Client: What is the target?

Consultant: A PqqD family peptide modification chaperone from an Actinomycetes bacterium. The site is a largely hydrophobic patch on its helices, edged by charged residues.

Client: The target sequence is MNTWKADDIPAASRQAAVAGEYGRYALLNLGDLAAPPLILRDTAGQLWELIDGRRTVSELVGVVADLFGVEAEDVEGRVVEFLGELEALGLVSAA

My starting nanobody, numbered sequentially, is QVQLVESGGGLVQPGRSLRLSCAASGYTLSLSDVAWYRQAPGKQRELVASINFIDITDYADSVKGRFTISRDNGKNTVYLQMNSLKPEDTAVYYCNVRSPDYWGQGTQVTVSS

Computed backbone of the complex, before any changes:
């Protein structure tokens, strides 16, 4: 597995089923139906909304930093870690 | 089946430190916005510190500079490091997950000479 790079564009995986709205989402990897759905709420749900297949990692980090009034370097590590977690679950891939 | 269990409370002298732990079972804290609240007898429950999913923290003015909230995702645990404790920090401390609204049973912190 490769580390997510600034110019990568994360998007929902083709096999991800998504239900929900407005900061609350249930995500299911249709290729692994034994796994329970991943539930994203609050800040994690907001971040999921920004993973739209149109933003680079760099742009995503910038939007998150702006939303919380902090510098990109303060949140970049956690954003990249989250993308890695979702990729490991088969829920996100590079577009 | 979600359980939040606080621990690490106790009786300490002013100026000393304590580290509170909030361990979760049946729920993943690494994907959650988590907070510590406290309630002294006869007082309203008040927010002490919070940490959101992306590790942005916030603190009540009364504890800023003395308390630190942190997360260990490998242990599914959130901590509150409390330094330079004062008698006014005496309270039951509760761990909270905002959505859904889960609370622990609380752990007593008593700061007394």
């Amino acid at each position: 597995m490769n580390t997510w790079k600034a110019d990568d564009i994360p998007a929902a995986s083709r096999q991800a089923a998504v239900a929900g709205e407005y900061g609350r989402y249930a995500l299911l990897n249709l290729g692994d139906l034994a796994a329970p759905p991943l539930i994203l709420r609050d800040t994690a749900g907001q971040l999921w909304e920004l993973i739209d297949g149109r933003r680079t990692v760099s742009e995503l980090v910038g939007v998150v930093a702006d939303l919380f009034g902090v510098e990109a370097e303060d949140v970049e590590g956690r954003v990249v870690e989250f993308l890695g977690e979702l990729e490991a679950l088969g829920l996100v891939s590079a577009a | 089946q979600v359980q939040l269990v606080e621990s690490g409370g106790g009786l300490v002298q002013p100026g000393r430190s304590l580290r509170l732990s909030c361990a979760a079972s049946g729920y993943t804290l690494s994907l959650s916005d988590v907070a510590w609240y406290r309630q002294a007898p006869g007082k309203q429950r008040e927010l002490v510190a919070s940490i959101n999913f992306i590790d942005i923290t916030d603190y009540a003015d009364s504890v800023k500079g003395r308390f630190t909230i942190s997360r260990d995702n490998g242990k599914n645990t959130v901590y509150l490091q409390m330094n330079s404790l004062k008698p006014e920090d005496t309270a039951v401390y509760y761990c909270n997950v905002r959505s859904p609204d889960y609370w622990g049973q609380g752990t007593q912190v008593t700061v007394s000479s």

Consultant: Every structure and binding change here is computed, with no measurement to confirm it.

Client: The first step edits the binder's CDR2, phenylalanine 53 to methionine. Stronger or weaker?

Consultant: Stronger, as predicted, so this becomes the working design. Met53 still rests against target Thr43, Ala44, Leu47 and Phe82, and keeps its backbone hydrogen bond to Arg78 without packing against it. A flexible hydrophobic chain may fit here better than a ring.

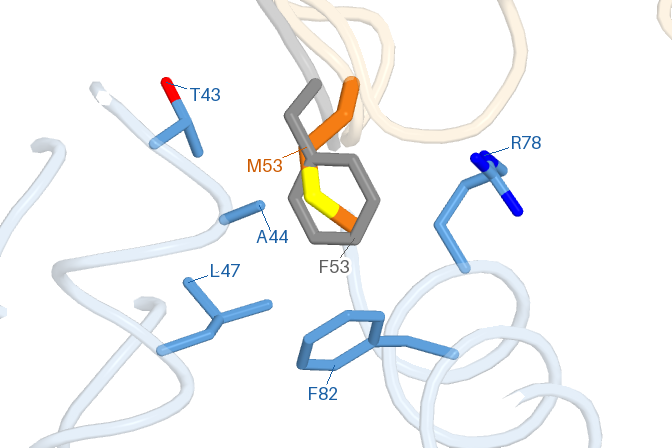
Phenylalanine 53 to methionine near target Leu47 and Phe82, with the old side chain gray, the new orange and the target blue. These views use one predicted model apiece and draw its polar contacts as dashes; the description keeps to bonds found in a majority of the models.

Client: How do serine 30 to valine and aspartate 33 to tyrosine, both in CDR1, rank against the working design?

Consultant: The working design is predicted to bind far more strongly. The pose shifts, Val30 meets target Phe68, and the hydrogen bonds from Ser30 to target Glu85 and Asp33 to target Thr43 disappear. Either loss could matter.

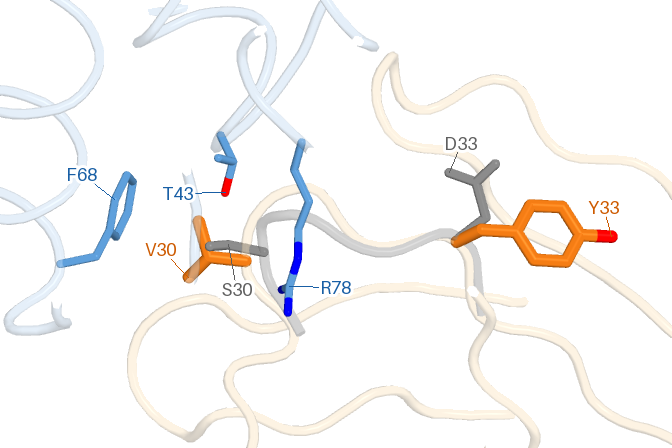
Serine 30 to valine and aspartate 33 to tyrosine near target Thr43, Phe68 and Arg78, with the old binder overlaid on the new pose.

Client: Do leucine 31 to asparagine and aspartate 33 to methionine make the association less stable?

Consultant: Yes, much less in the model, with no reliable pose. Leu31 lies against target Leu38 and Phe82, which probably disfavor polar asparagine, but methionine also cannot reproduce Asp33's hydrogen bonds.

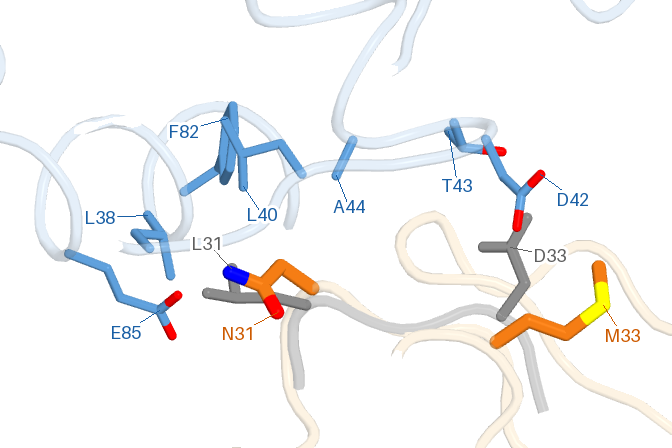
Leucine 31 to asparagine and aspartate 33 to methionine near target Leu38, Thr43 and Phe82.

Client: What would you anticipate from isoleucine 54 to asparagine?

Consultant: A steep predicted decline, with no dependable placement. Ile54 touches target Thr43, Phe68, Val75 and Arg78. Burying an amide among mostly hydrophobic neighbors is probably costly.

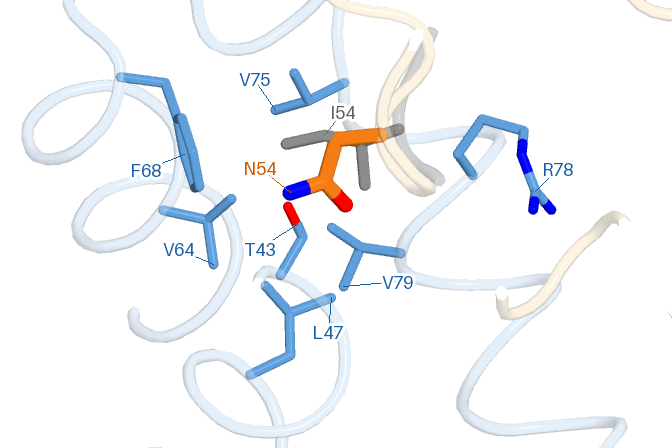
Isoleucine 54 to asparagine, overlaid on the earlier pose near target Phe68 and Val75.

Client: Is methionine 53 to aspartate, with arginine 98 to lysine in CDR3, favorable?

Consultant: It is computed to be strongly unfavorable. Asp53 gains a salt bridge to target Arg78 but loses Leu47, while Lys98, like arginine, only grazes target Asp42. I suspect the charge in a hydrophobic spot, though the edits are not separated.

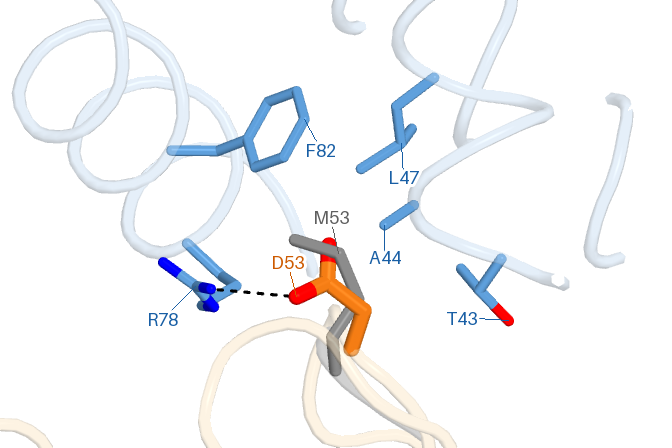
Methionine 53 to aspartate near target Leu47, Arg78 and Phe82.

Client: Do serine 30 to tyrosine and asparagine 52 to aspartate give a stronger or weaker binder?

Consultant: Far weaker, the prediction says, and the pose is uncertain. Tyrosine may be too large for Ser30's place by target Arg78 and Glu85, while aspartate adds charge where Asn52 meets target Thr43.

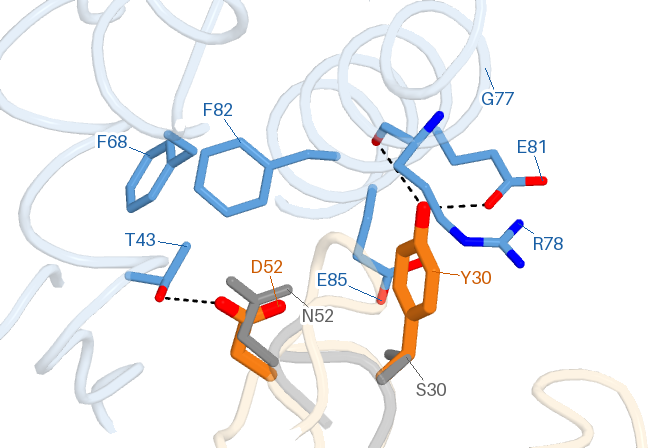
Serine 30 to tyrosine and asparagine 52 to aspartate near target Thr43, Arg78 and Glu85.

Client: Where do leucine 31 to methionine and isoleucine 54 to leucine rank?

Consultant: The variant appears stronger in the model and becomes the working design. Met31 keeps target Leu38 and Phe82 and adds Glu85. Leu54 gives up target Arg78 for Leu47 and Val64, suggesting a fuller hydrophobic fit. Either edit, or both, could be responsible.

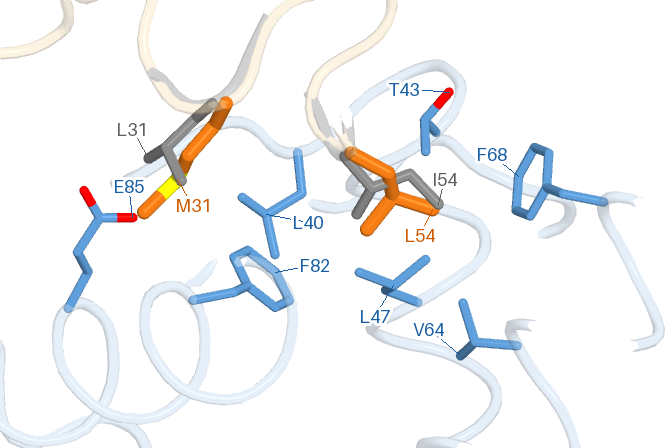
Isoleucine 54 to leucine and leucine 31 to methionine near target Leu47, Val64 and Phe82.

Client: Do aspartate 33 to proline and methionine 53 to phenylalanine destabilize the complex?

Consultant: Yes, severely in the prediction, which yields no trustworthy pose. Proline cannot supply Asp33's side-chain hydrogen bond to target Thr43 and may distort the loop, while Phe53 restores the ring that fared worse earlier.

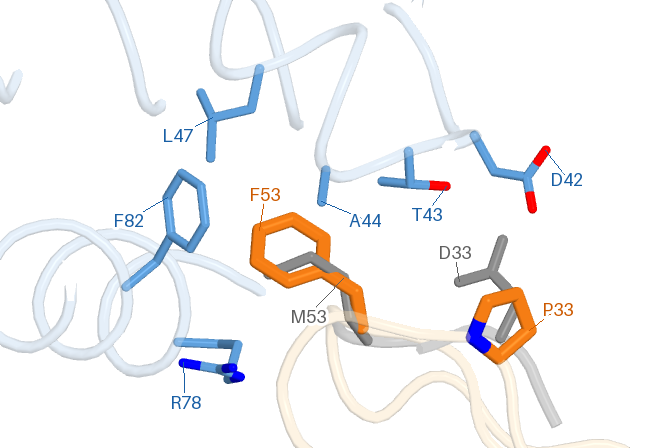
Methionine 53 to phenylalanine and aspartate 33 to proline near target Thr43 and Phe82.

Client: What should I expect from leucine 54 to tyrosine?

Consultant: A predicted decline. Tyr54 keeps leucine's partners and adds target Val79, but binder Arg98 loses its packing on target Asp42. The pocket may suit a smaller, wholly nonpolar side chain.

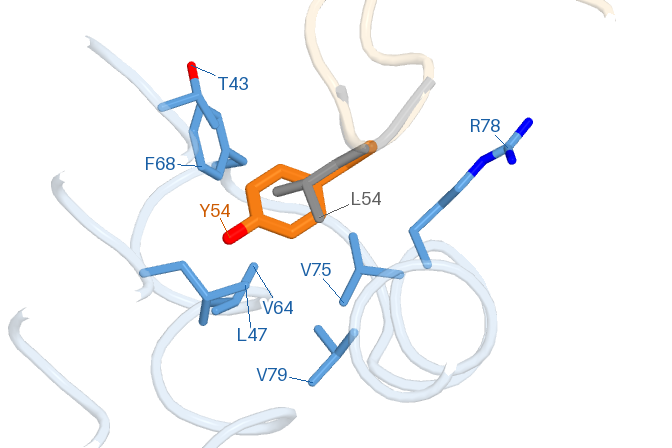
Leucine 54 to tyrosine near target Val64, Phe68 and Val79.

Client: Is methionine 53 to tyrosine favorable or unfavorable?

Consultant: Unfavorable, as modelled. Tyr53 hydrogen-bonds to target Glu85 and leans on Arg78, but leaves Ala44. Binder Ser30 loses its own bond to Glu85, and Met31 loses target Leu38, so the ring seems to displace its neighbors.

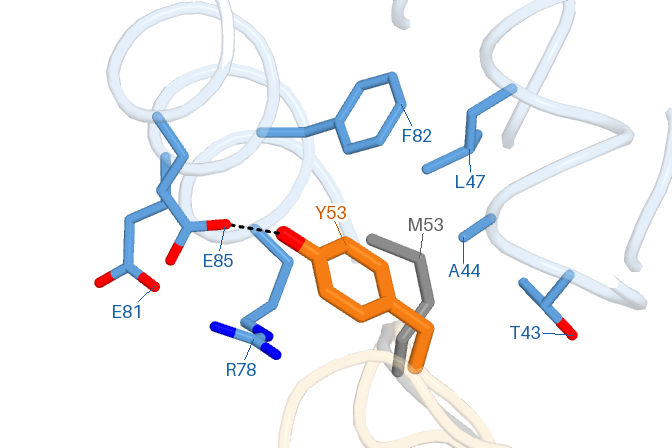
Methionine 53 to tyrosine near target Ala44, Arg78 and Glu85.

Client: Is aspartate 55 to leucine with isoleucine 56 to tryptophan stronger or weaker?

Consultant: Much weaker, by prediction. Leu55 loses aspartate's contact with the oppositely charged target Arg78. Trp56 keeps target Val70 but loses Phe68, and binder Leu54 leaves target Val64. Lost charge or added bulk could explain it.

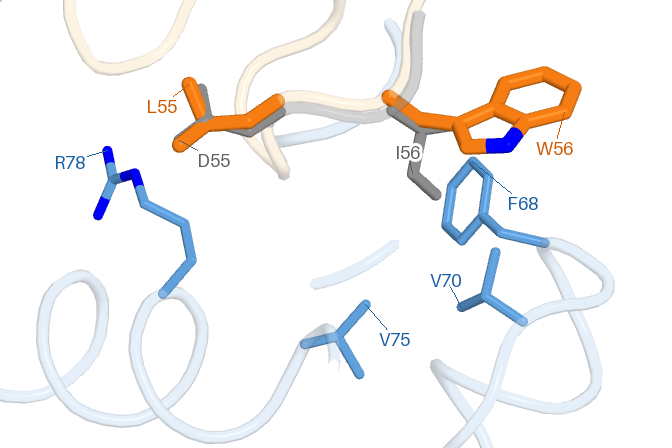
Isoleucine 56 to tryptophan and aspartate 55 to leucine near target Phe68, Val70 and Arg78.

Client: Which binds more strongly, isoleucine 56 to glycine or the working design?

Consultant: The working design is expected to. Glycine has no side chain to cover target Phe68 and Val70, and binder Leu54 loses target Val75, so position 56 probably supports its neighbor too.

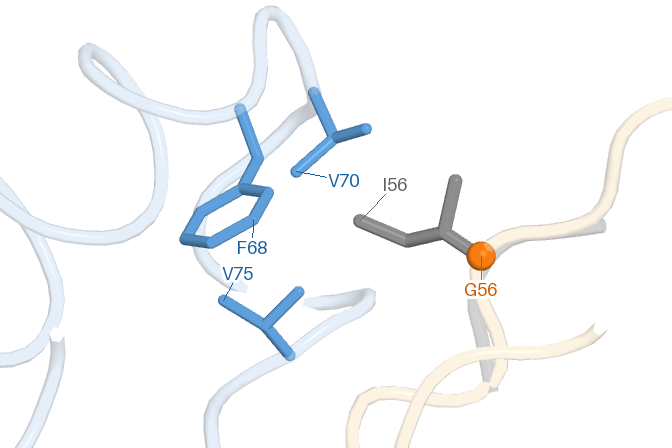
Isoleucine 56 to glycine near target Phe68, Val70 and Val75.

Client: Does isoleucine 56 to leucine make the association less stable?

Consultant: No, predicted stability is about the same, and Ile56 stays. Leucine covers target Phe68 and Val70 and adds Val75. Either branched shape seems adequate.

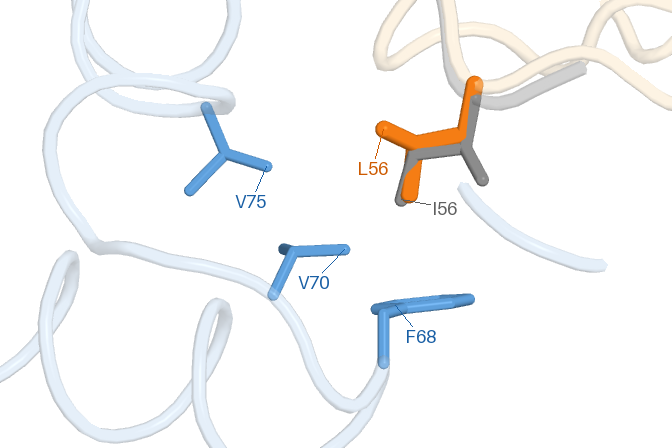
Isoleucine 56 to leucine near target Phe68, Val70 and Val75.

Client: What do you anticipate for serine 99 to alanine?

Consultant: Essentially no predicted change, and Ser99 stays. Both residues sit against target Arg41, so the hydroxyl appears dispensable.

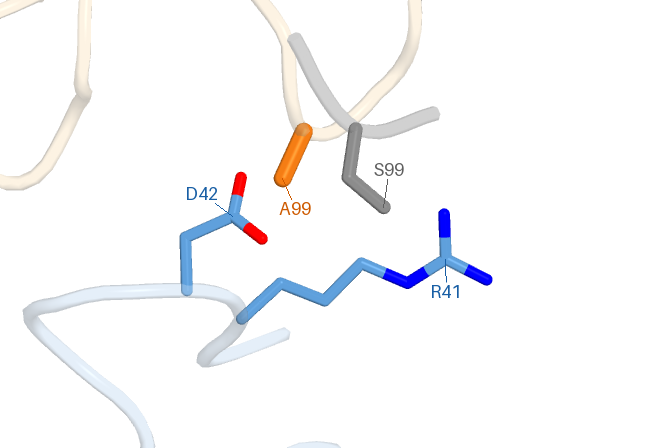
Serine 99 to alanine near target Arg41 and Asp42.

Client: Are valine 34 to isoleucine and arginine 98 to histidine favorable together?

Consultant: Favorable, as computed, and both enter the working design. His98 hydrogen-bonds to target Asp42, where arginine makes a salt bridge in the preceding design. Neither residue at 34 steadily touches the target. The contacts don't explain the gain or assign it to one edit.

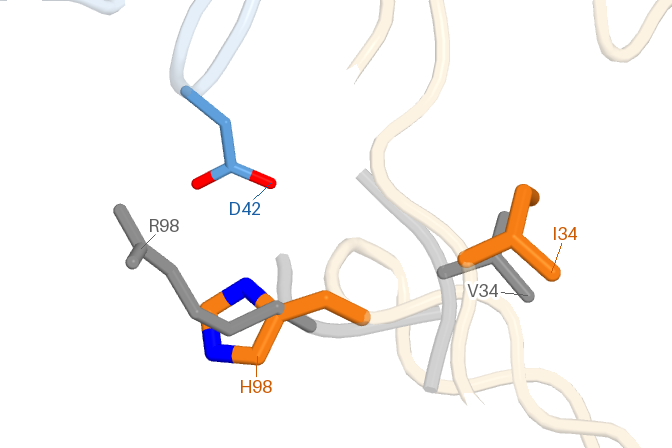
Arginine 98 to histidine and valine 34 to isoleucine, with target Asp42.

Client: Is isoleucine 34 to valine with methionine 53 to phenylalanine stronger or weaker?

Consultant: Far weaker in the prediction. Phe53 adds contact with target Arg78, but binder Ser30, Leu54 and Asp55 lose target Glu85, Leu47 and Arg78 respectively. The ring may be crowding them, though Val34 could contribute indirectly.

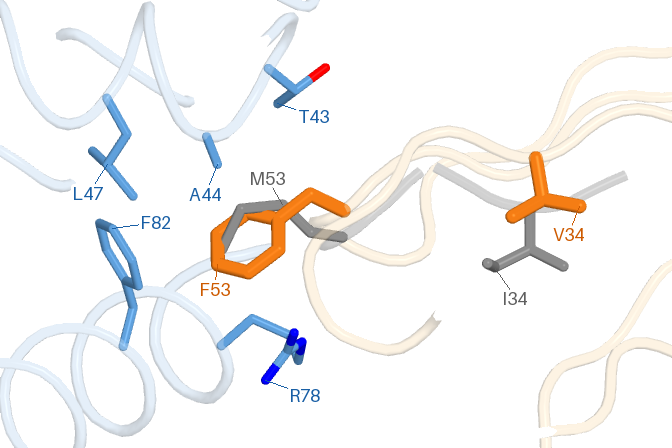
Methionine 53 to phenylalanine and isoleucine 34 to valine, with target Leu47, Arg78 and Phe82.

Client: Which design is best overall?

Consultant: The one carrying Met31, Ile34, Met53, Leu54 and His98. It is predicted to bind far better than the start, with a confidently modelled interface.

Its sequence is QVQLVESGGGLVQPGRSLRLSCAASGYTLSMSDIAWYRQAPGKQRELVASINMLDITDYADSVKGRFTISRDNGKNTVYLQMNSLKPEDTAVYYCNVHSPDYWGQGTQVTVSS

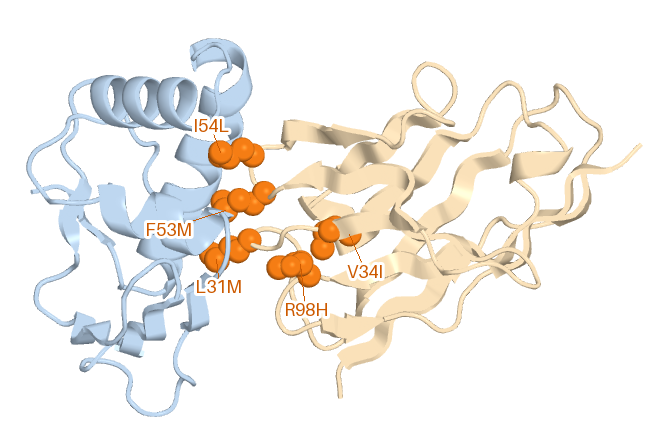
The final complex, with the target pale blue, the binder pale orange and the changed side chains as orange spheres.

Client: What does this target want from a binder?

Consultant: The predictions favor a nonaromatic, hydrophobic CDR2 core: Met53 against target Leu47 and Phe82, Leu54 among target Leu47, Val64, Phe68 and Val75, and isoleucine or leucine at 56 over target Phe68 and Val70. Binder Met31 extends this cover to target Leu38.

Around that core, they favor binder Ser30, Asp33 and His98 hydrogen-bonding to target Glu85, Thr43 and Asp42 respectively, and Asp55 beside target Arg78, although these positions are only edited in pairs. Binder position 99 accepts serine or alanine.

They disfavor rings at binder positions 53 and 54, asparagine at 54, glycine at 56, and probably charge at 53. An extra contact seems a poor trade when it costs neighboring residues theirs.